Mutating a minibinder against a Rhododendron YqgF/RNase H-like protein

The target is a YqgF/RNase H-like domain-containing protein from Rhododendron, or possibly one domain of it.

Target sequence: MKYVKPFNLFQDLMKTKPLERGRLLGLDVGDKYVGLAVSDANNKIASPLSVLLRKKTNIDLMAGDFQNLVSELSLKGFIIGYPFDRSRSSPDAVQVKLLIDDLCKTGRLEGVRYTFWDECFTSKNVELLLKPLNLHPVLAKTMIDKFAAVGILQGYLDYVNRTLVLKSAG

Starting binder sequence: PSVEEYEREVAELEARAADLIARMKAAAKAGGPDAIEQIEYLLGEIVRTKVPTRLVKELAAEEKAKQQ

Computed backbone of the complex, before any changes:
């Protein structure tokens, strides 16, 4: 995987013909799990996808899980939540770095570009919204993880689509 | 945008968020075969509107107080 600046990733994506353009994956990286969201075909709307278990002791299987998603969903880029309001040594920032390093070591995701996006709607906000509903704990945890990923991806999509329009007008 | 236009947009966001939260809670209370799917749909709408954390806390606190 190769890092690209947030807007440059989207510009490169838009250079491809619309039918071949592909979709984007939003990642909410936790210690044990990765919450996932995916963009629609027009790269405007983020939707919840799933939650993946991190396979820290078998990074080839973990890369295989992501490789399957790339193939099945025609993914071109990963939008990875990063806690910019915290130090790079914070536990959350370390978990993001560890995931990226592990996936890059495998060499199995060479066609994928990635960037960072600030967490604008955190897992805590989703938890606060779900708390009064008294949902089953496993169901609530799954919703927290994947809808936190929706927040990350949607924030990115809103920014890059607005920025693309403004730059095209000027 | 003017200060007045900004204030109007914020009020519309808050009204929409409160409505979505109330509908999500009503779906959970009613239950039934579609409740989880409806909750996920409404939660997605709330998350995509980028509701401020302060408002989320206020609306959650109001809903808890009504249950008591």
């Amino acid at each position: 995987m190769k890092y690209v600046k947030p807007f440059n990733l989207f510009q490169d994506l838009m250079k491809t013909k619309p039918l071949e353009r592909g979709r984007l994956l939003g990642l909410d990286v936790g210690d044990k799990y990765v919450g996932l969201a995916v963009s629609d075909a027009n790269n405007k709307i983020a939707s919840p996808l799933s939650v993946l278990l991190r396979k820290k002791t078998n990074i080839d299987l973990m890369a295989g899980d992501f490789q399957n998603l790339v193939s099945e969903l025609s993914l071109k880029g990963f939008i990875i939540g990063y806690p910019f309001d915290r130090s790079r040594s914070s536990p959350d920032a370390v978990q993001v770095k560890l995931l990226i390093d592990d996936l890059c070591k495998t060499g199995r995701l060479e066609g994928v570009r990635y960037t960072f996006w600030d967490e604008c709607f955190t897992s805590k906000n989703v938890e606060l919204l779900l708390k009064p509903l008294n949902l089953h704990p496993v169901l609530a945890k799954t919703m927290i993880d994947k809808f936190a990923a929706v927040g990350i991806l949607q924030g990115y999509l809103d920014y890059v689509n607005r920025t693309l329009v403004l730059k095209s007008a000027g | 945008p003017s200060v007045e236009e900004y204030e109007r947009e914020v009020a519309e966001l808050e009204a929409r968020a409160a409505d979505l939260i109330a509908r999500m809670k009503a779906a959970a209370k009613a239950g039934g075969p579609d409740a989880i799917e409806q909750i996920e749909y409404l939660l997605g709408e709330i998350v995509r509107t980028k509701v401020p954390t302060r408002l989320v806390k206020e609306l959650a606190a109001e809903e808890k107080a009504k249950q008591q």

Every structure and outcome here is a computed view of the interface, and none is a laboratory measurement.

The first candidate is L43I+V51I, both in the binder's second helix. L43 lies against target V126, L129, L130 and F147, while V51 grazes target F121. Assume both mutations are introduced. Is binding predicted to drop?

Result: Yes, it is predicted to drop. I43 keeps only L130 and F147. I51 gains a backbone hydrogen bond to target N125, but binder T53 and V56 lose some packing. Even these conservative swaps seem to disturb the fit, though either could be responsible.

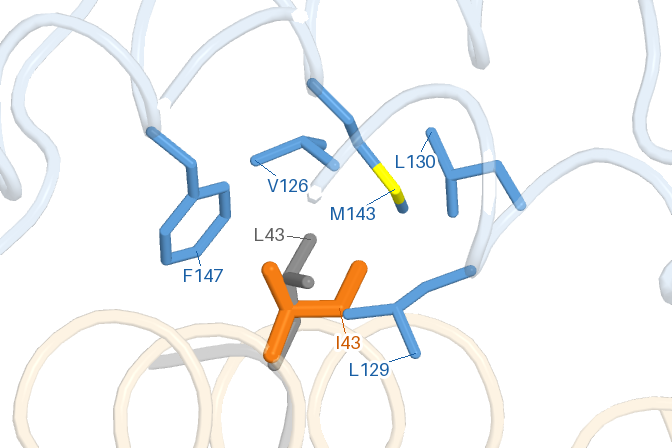
L43I is shown with target V126, L129, L130, M143 and F147, with the old side chain gray, the new one orange and target residues blue. Here and below, any dashes link polar atoms that lie close in one sampled model; only those that persist from model to model count as bonds in the text.

Binder K50 forms a salt bridge with target D158, while E58, further along the second helix, has no regular partner. Assuming K50L+E58K is built, would it beat the running best, still the starting design?

Result: Most likely, yes, and both mutations are carried forward. The pose shifts and L50 meets target F121. Binder V51 settles against target F121 and G151, and binder E9 pairs with target R162, while binder T53 and V56 lose contacts. Covering the aromatic ring plausibly outweighs the old salt bridge, although K50L is not tested alone.

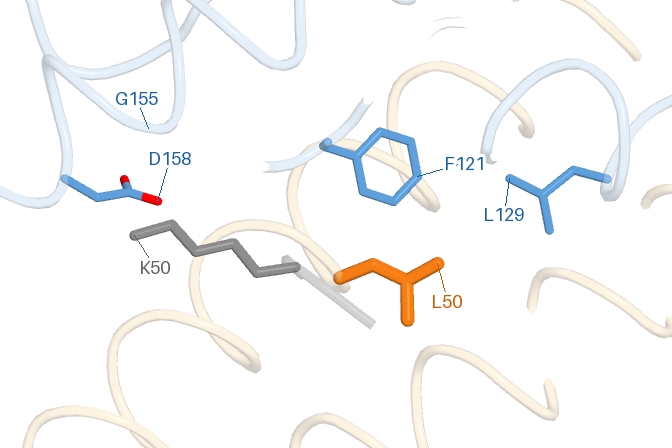
K50L is shown with target F121, L129, G155 and D158.

Binder L43 now touches target L129, L130 and F147, and V51 touches target F121, G151 and Q154. In predicted binding, is L43T+V51A an improvement or a regression?

Result: Neither; it performs on par and is not kept. T43 contacts target M143 and F147, A51 retains G151 and Q154, and binder P52 gains target D158 as several other contacts lapse. Smaller side chains appear tolerable here, at least together.

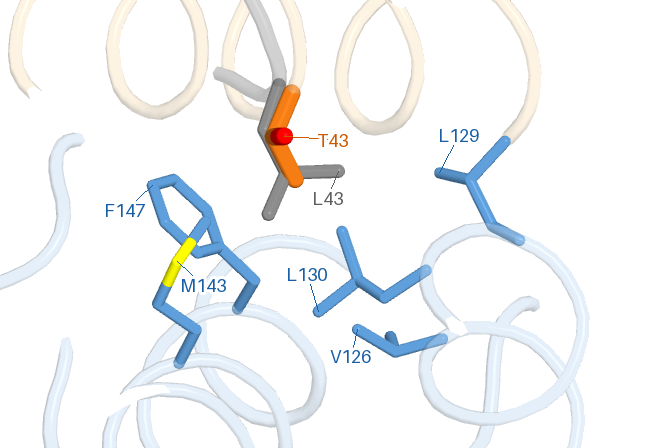
L43T is shown with target V126, L129, L130, M143 and F147.

Binder R54 rests on target C120 and F121, hydrogen bonding to the C120 backbone and to N125. V10, in the binder's first helix, makes no lasting contact. Would V10I+R54I outcompete the running best?

Result: Yes, it is predicted to, and it becomes the running best. I54 keeps C120 and F121 without the hydrogen bonds, and I10 stays off the target. This nonpolar patch may prefer a hydrocarbon to a charge that is costly to pull from water, though an indirect effect of V10I remains possible.

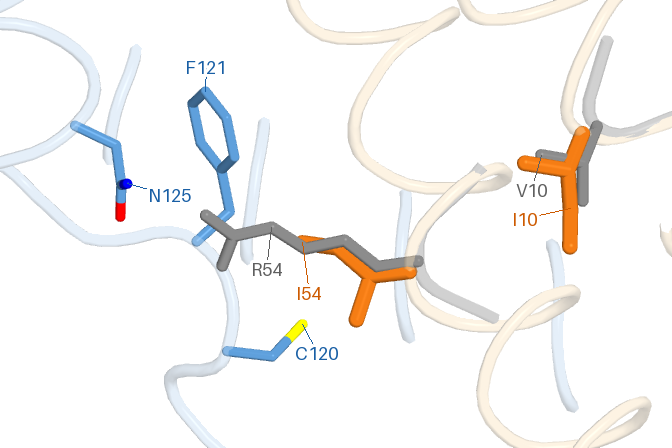
R54I and V10I are shown with target C120, F121 and N125.

V3 and A61 sit near opposite ends of the binder chain, neither steadily touching the target. If we introduce V3I+A61E, should we expect the binder to improve?

Result: No, expect no meaningful change. Neither new side chain engages the target, which probably explains the tie.

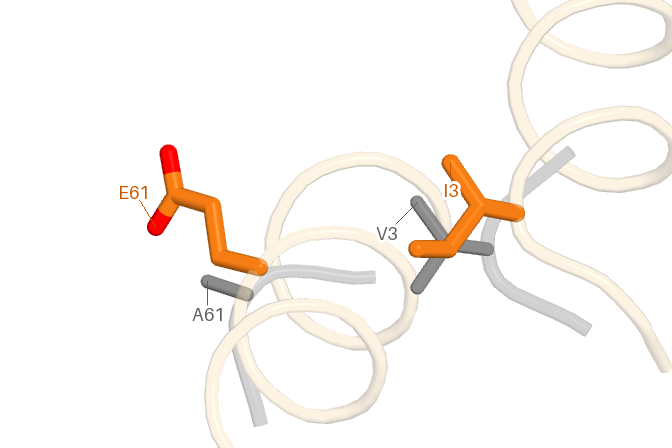
V3I and A61E are shown, with no target residue near enough to draw.

A28, in the binder's first helix, touches target L133, and I39, in the second, touches target M143. Does A28V+I39Q undermine what the running best already does well?

Result: Yes, predicted binding falls sharply. V28 meets target L135 instead, Q39 only skims target L135, L139 and M143, and binder K25 loses target P132. A polar amide probably suits this greasy surface poorly, and the larger valine may add strain.

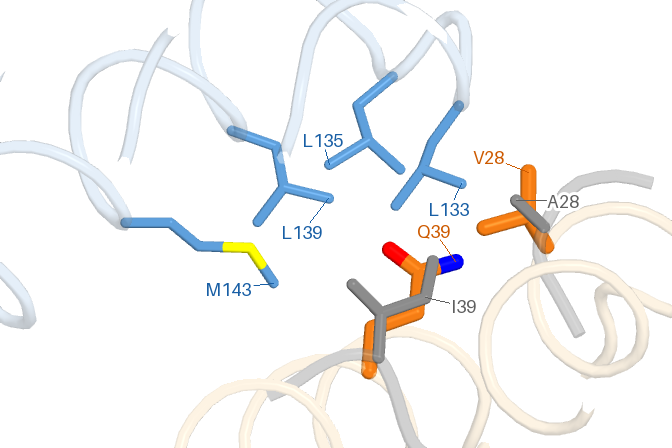
I39Q and A28V are shown with target L133, L135, L139 and M143.

Binder V51 sits against target F121, G151 and Q154, while L59 just brushes target R162. Assume V51Y+L59D is introduced. Is binding predicted to drop?

Result: Yes, a drop is predicted. Y51 contacts target F121 and L129, and D59 finds no partner. Despite some gains elsewhere, binder L50 loses F121 and binder E9 loses its salt bridge. The tyrosine may be too large for the space beside G151, displacing its neighbor instead.

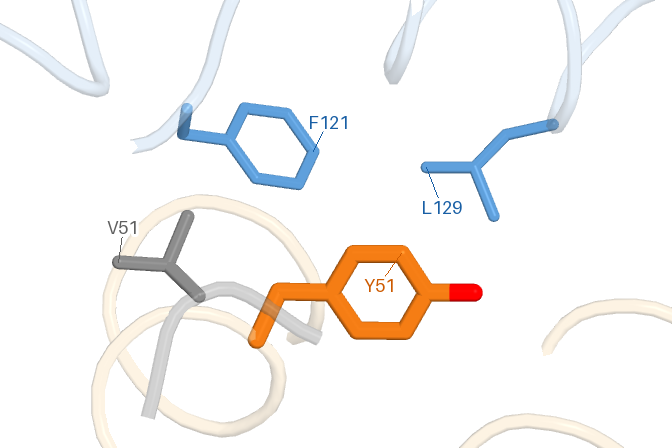
V51Y is shown with target F121 and L129, the old binder overlaid on the new pose.

Consider binder V51 again, with the same partners, along with I54, which covers target C120 and F121. Assuming V51H+I54M is built, would it beat the running best?

Result: Probably not; it is predicted to fall short. H51 touches only target G155, and M54 only C120. Both let go of F121, a likely cost that cannot be divided between the mutations.

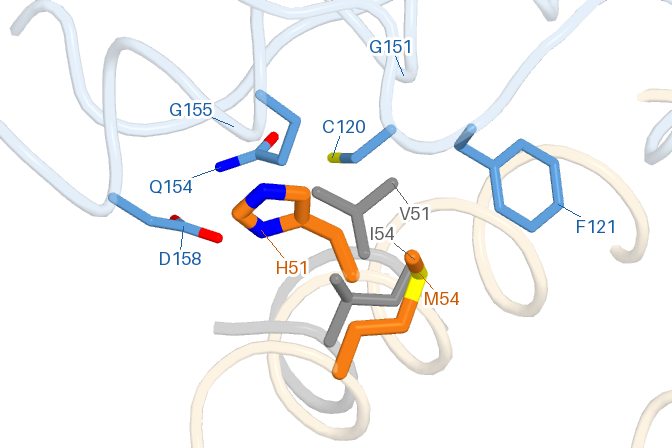
V51H and I54M are shown with target C120, F121, G151, Q154 and G155.

Midway along the binder's second helix, I46 contacts target L129, and V47 contacts target F121 and V150. In predicted binding, is I46K+V47L an improvement or a regression?

Result: A large regression. K46 still reaches L129 and L47 adds target F147, but binder I21 loses L129 and binder V51 loses target G151. A charge beside leucine, extra bulk at 47, or both may unseat the surrounding packing.

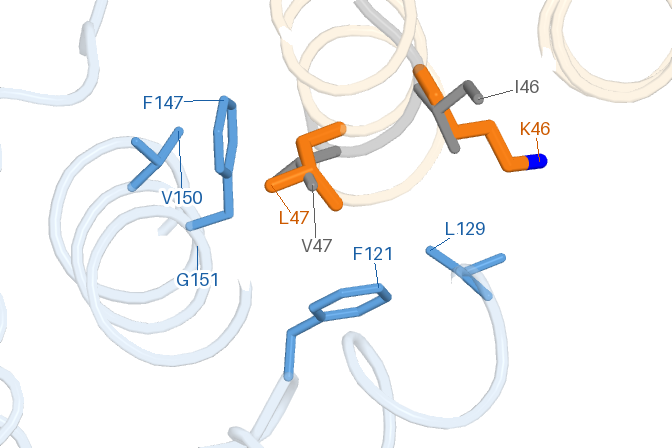
V47L and I46K are shown with target F121, L129, F147, V150 and G151.

Binder I36 leans on target L139, and L55 on target D158 and Y159. Would I36S+L55E outcompete the running best?

Result: No, it is expected to lose. S36 hardly reaches the target, and E55 forms a salt bridge with target R162 while binder E9 loses its own. The candidate apparently gives up packing at two sites merely to exchange one ion pair for another.

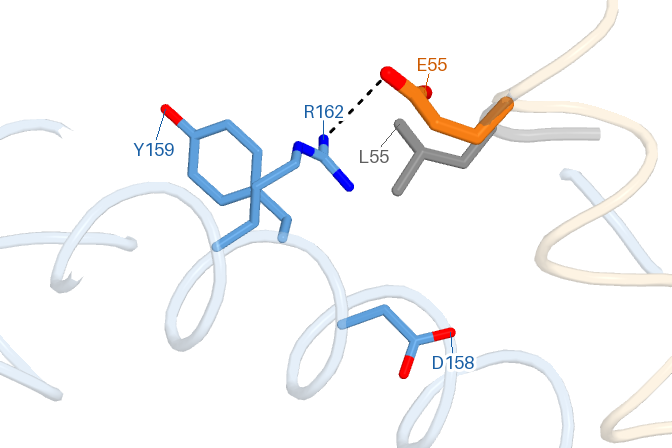
L55E is shown with target D158, Y159 and R162.

In the running best, L43 nestles against target L130 and F147. If we introduce L43R alone, should we expect the binder to improve?

Result: No, expect a steep decline. The binder can no longer be placed reliably, so its contacts are unknown. The likely cause is a long, charged side chain forced among hydrophobic residues.

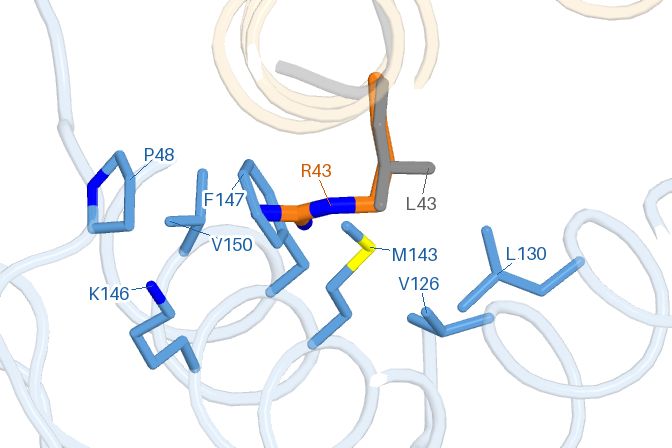
L43R, overlaid on the earlier design's pose, is shown with target residues including L130, M143, K146 and F147.

Binder E9 pairs with target R162, which binder V56 also grazes. Does E9Q+V56L undermine the running best?

Result: No, it keeps pace in the prediction, but is not adopted. Neither new residue holds a contact, while binder Y6 gains a hydrogen bond to R162. The salt bridge thus looks dispensable, or at least replaceable.

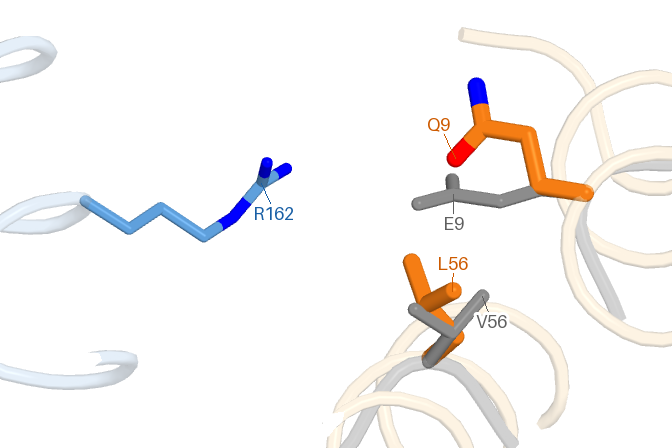
E9Q and V56L are shown with target R162.

Binder E40 lies along target M143 and F147 and forms a salt bridge with target K146. Binder I54 covers target C120 and F121. Assume E40M+I54A is introduced. Is binding predicted to drop?

Result: Yes, it is predicted to weaken. M40 keeps the packing without the salt bridge, and the short A54 loses touch with the target. Either loss could account for the decline.

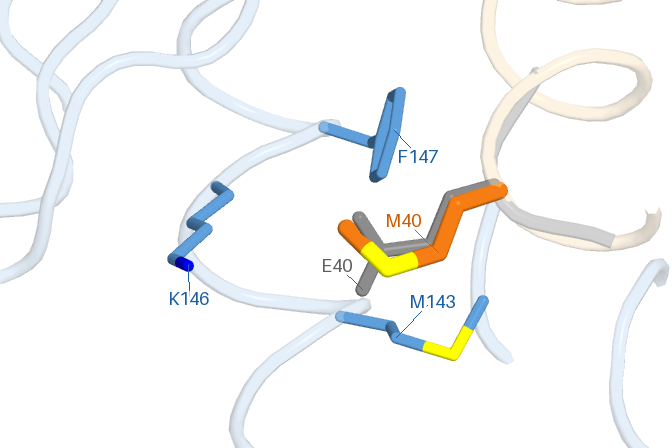
E40M is shown with target M143, K146 and F147.

Return to binder L43, against target L130 and F147, and V56, at the fringe of target R162. Assuming L43Y+V56Y is built, would it beat the running best?

Result: Probably not; it is predicted to fall far short, and no dependable bound arrangement emerges. Given L43R, crowding at 43 is a reasonable suspicion, although V56Y may contribute.

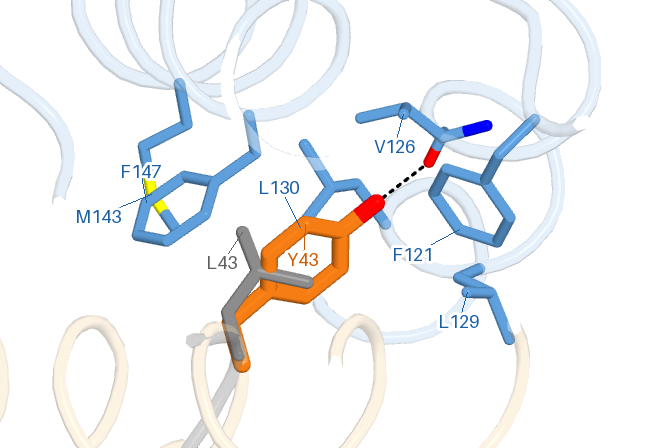
L43Y is shown with target F121, V126, L129, L130, M143 and F147.

K25, in the binder's first helix, touches target P132 and L133, while E40 still engages target M143, F147 and K146. In predicted binding, is K25Y+E40F an improvement or a regression?

Result: Neither, so the running best stands. Y25 keeps its partners and adds a hydrogen bond to the backbone of target L129. F40 trades the salt bridge for contact with target P48. These gains may offset the loss, or the bridge may matter little, which would point to I54A in the earlier E40M+I54A decline.

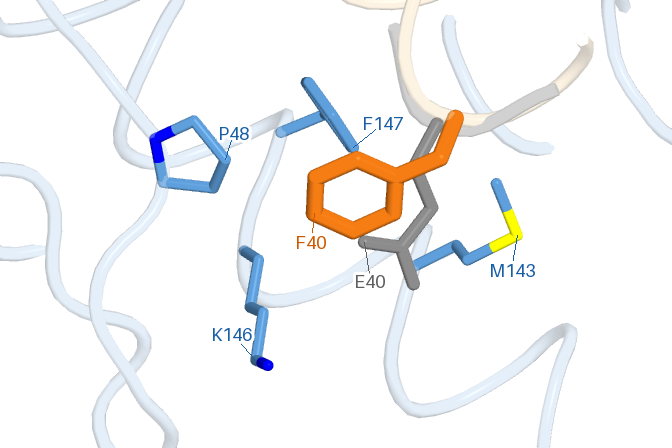
E40F is shown with target P48, M143, K146 and F147.

Binder I39 rests on target M143, and I46 on target L129. Would I39R+I46L outcompete the running best?

Result: No, it is expected to lose heavily, and its placement on the target becomes uncertain. As with I39Q, a polar group at 39 may be unwelcome, but both candidates carry a second mutation that could share the blame.

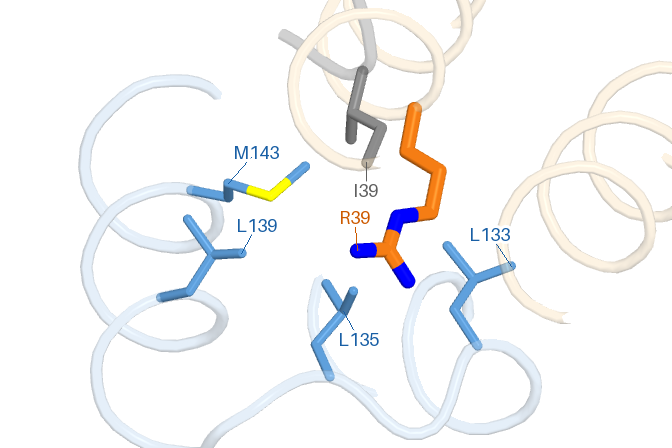
I39R is shown with target L133, L135, L139 and M143.

Binder K25 contacts target P132 and L133, and L59 only skims target R162. If we introduce K25R+L59F, should we expect the binder to improve?

Result: No, expect much the same binding. R25 keeps only L133, while F59 lies against R162. A small loss and a small gain may cancel.

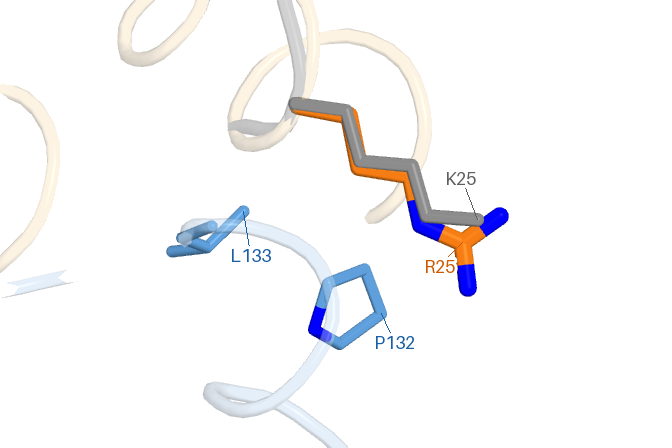
K25R is shown with target P132 and L133.

P52, within the binder's second helix, makes only glancing contact with target D158. Does P52K undermine what the running best does well?

Result: No, it is predicted to build on it, and this candidate becomes the running best. K52 lies against D158, and binder L43 gains target M143. Lysine plausibly helps by bringing positive charge near the aspartate, though no salt bridge is modelled. Removing proline may also steady the helix.

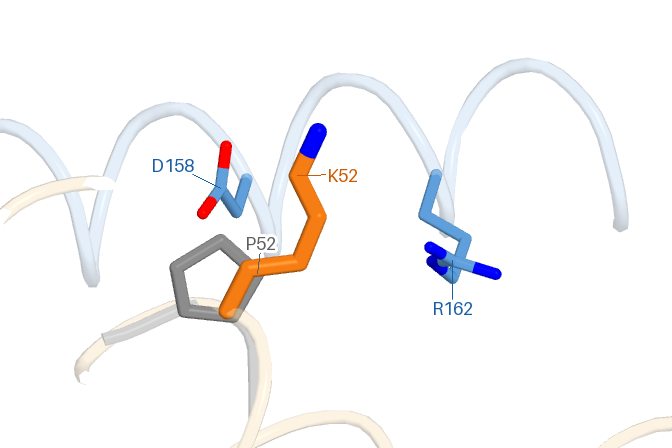
P52K is shown with target D158 and R162.

Binder G44, with no side chain, scarcely reaches target F147. Assume G44Y is introduced. Is binding predicted to drop?

Result: Yes, it is predicted to drop. Y44 spreads over target A46, S47, P48, F147 and V150, hydrogen bonding to S47 and the A46 backbone. Binder R48 loses its own bond to that backbone and bonds to target Q154 instead. The contacts do not readily explain the decline, though displacing R48 may be costly.

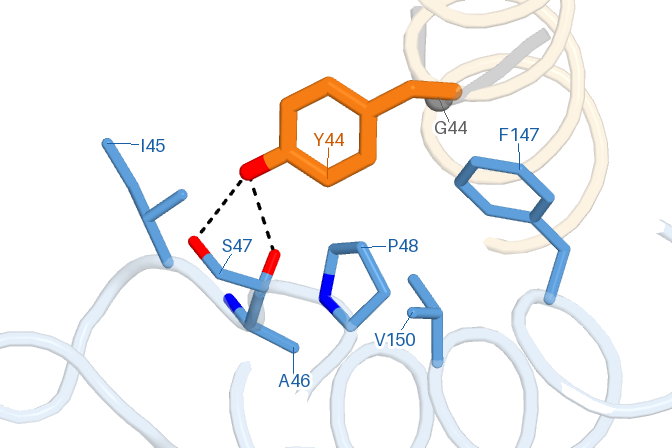
G44Y is shown with target I45, A46, S47, P48, F147 and V150.

The best design overall carries V10I+K50L+P52K+R54I+E58K. It has a confidently modelled interface and is predicted to bind far better than the starting design.

Final binder sequence: PSVEEYEREIAELEARAADLIARMKAAAKAGGPDAIEQIEYLLGEIVRTLVKTILVKKLAAEEKAKQQ

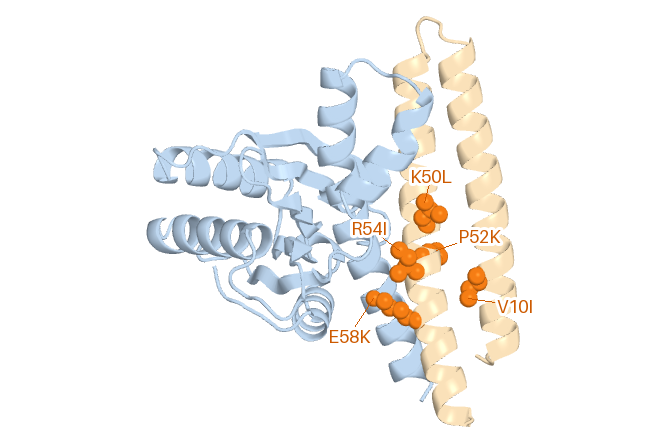
The final complex is shown with the target pale blue, the binder pale orange and the side chains that differ from the start as orange spheres.

What, then, does this target want? The predictions favor a hydrophobic face along the binder's second helix: I36 and I39 on target L139 and M143, L43 and I46 around target L129, L130 and F147, and V47, L50, V51 and I54 around target F121. From the first helix, I21, M24, K25 and A28 cover target L129, P132 and L133.

Around that face, the predictions favor lysine over proline at binder 52, beside target D158, and keeping binder L55 on target D158 and Y159 and binder R48 bonded to the backbone of target A46. The salt bridges from binder E9 and E40 look replaceable.

They disfavor arginine at binder 43 and tyrosine at 44, however many contacts that tyrosine adds. With less certainty, because the mutations come in pairs, they also argue against polar or charged residues at 39 and 46, tyrosine at 43, anything larger than valine at 51, and trimming the isoleucines at 36 and 54.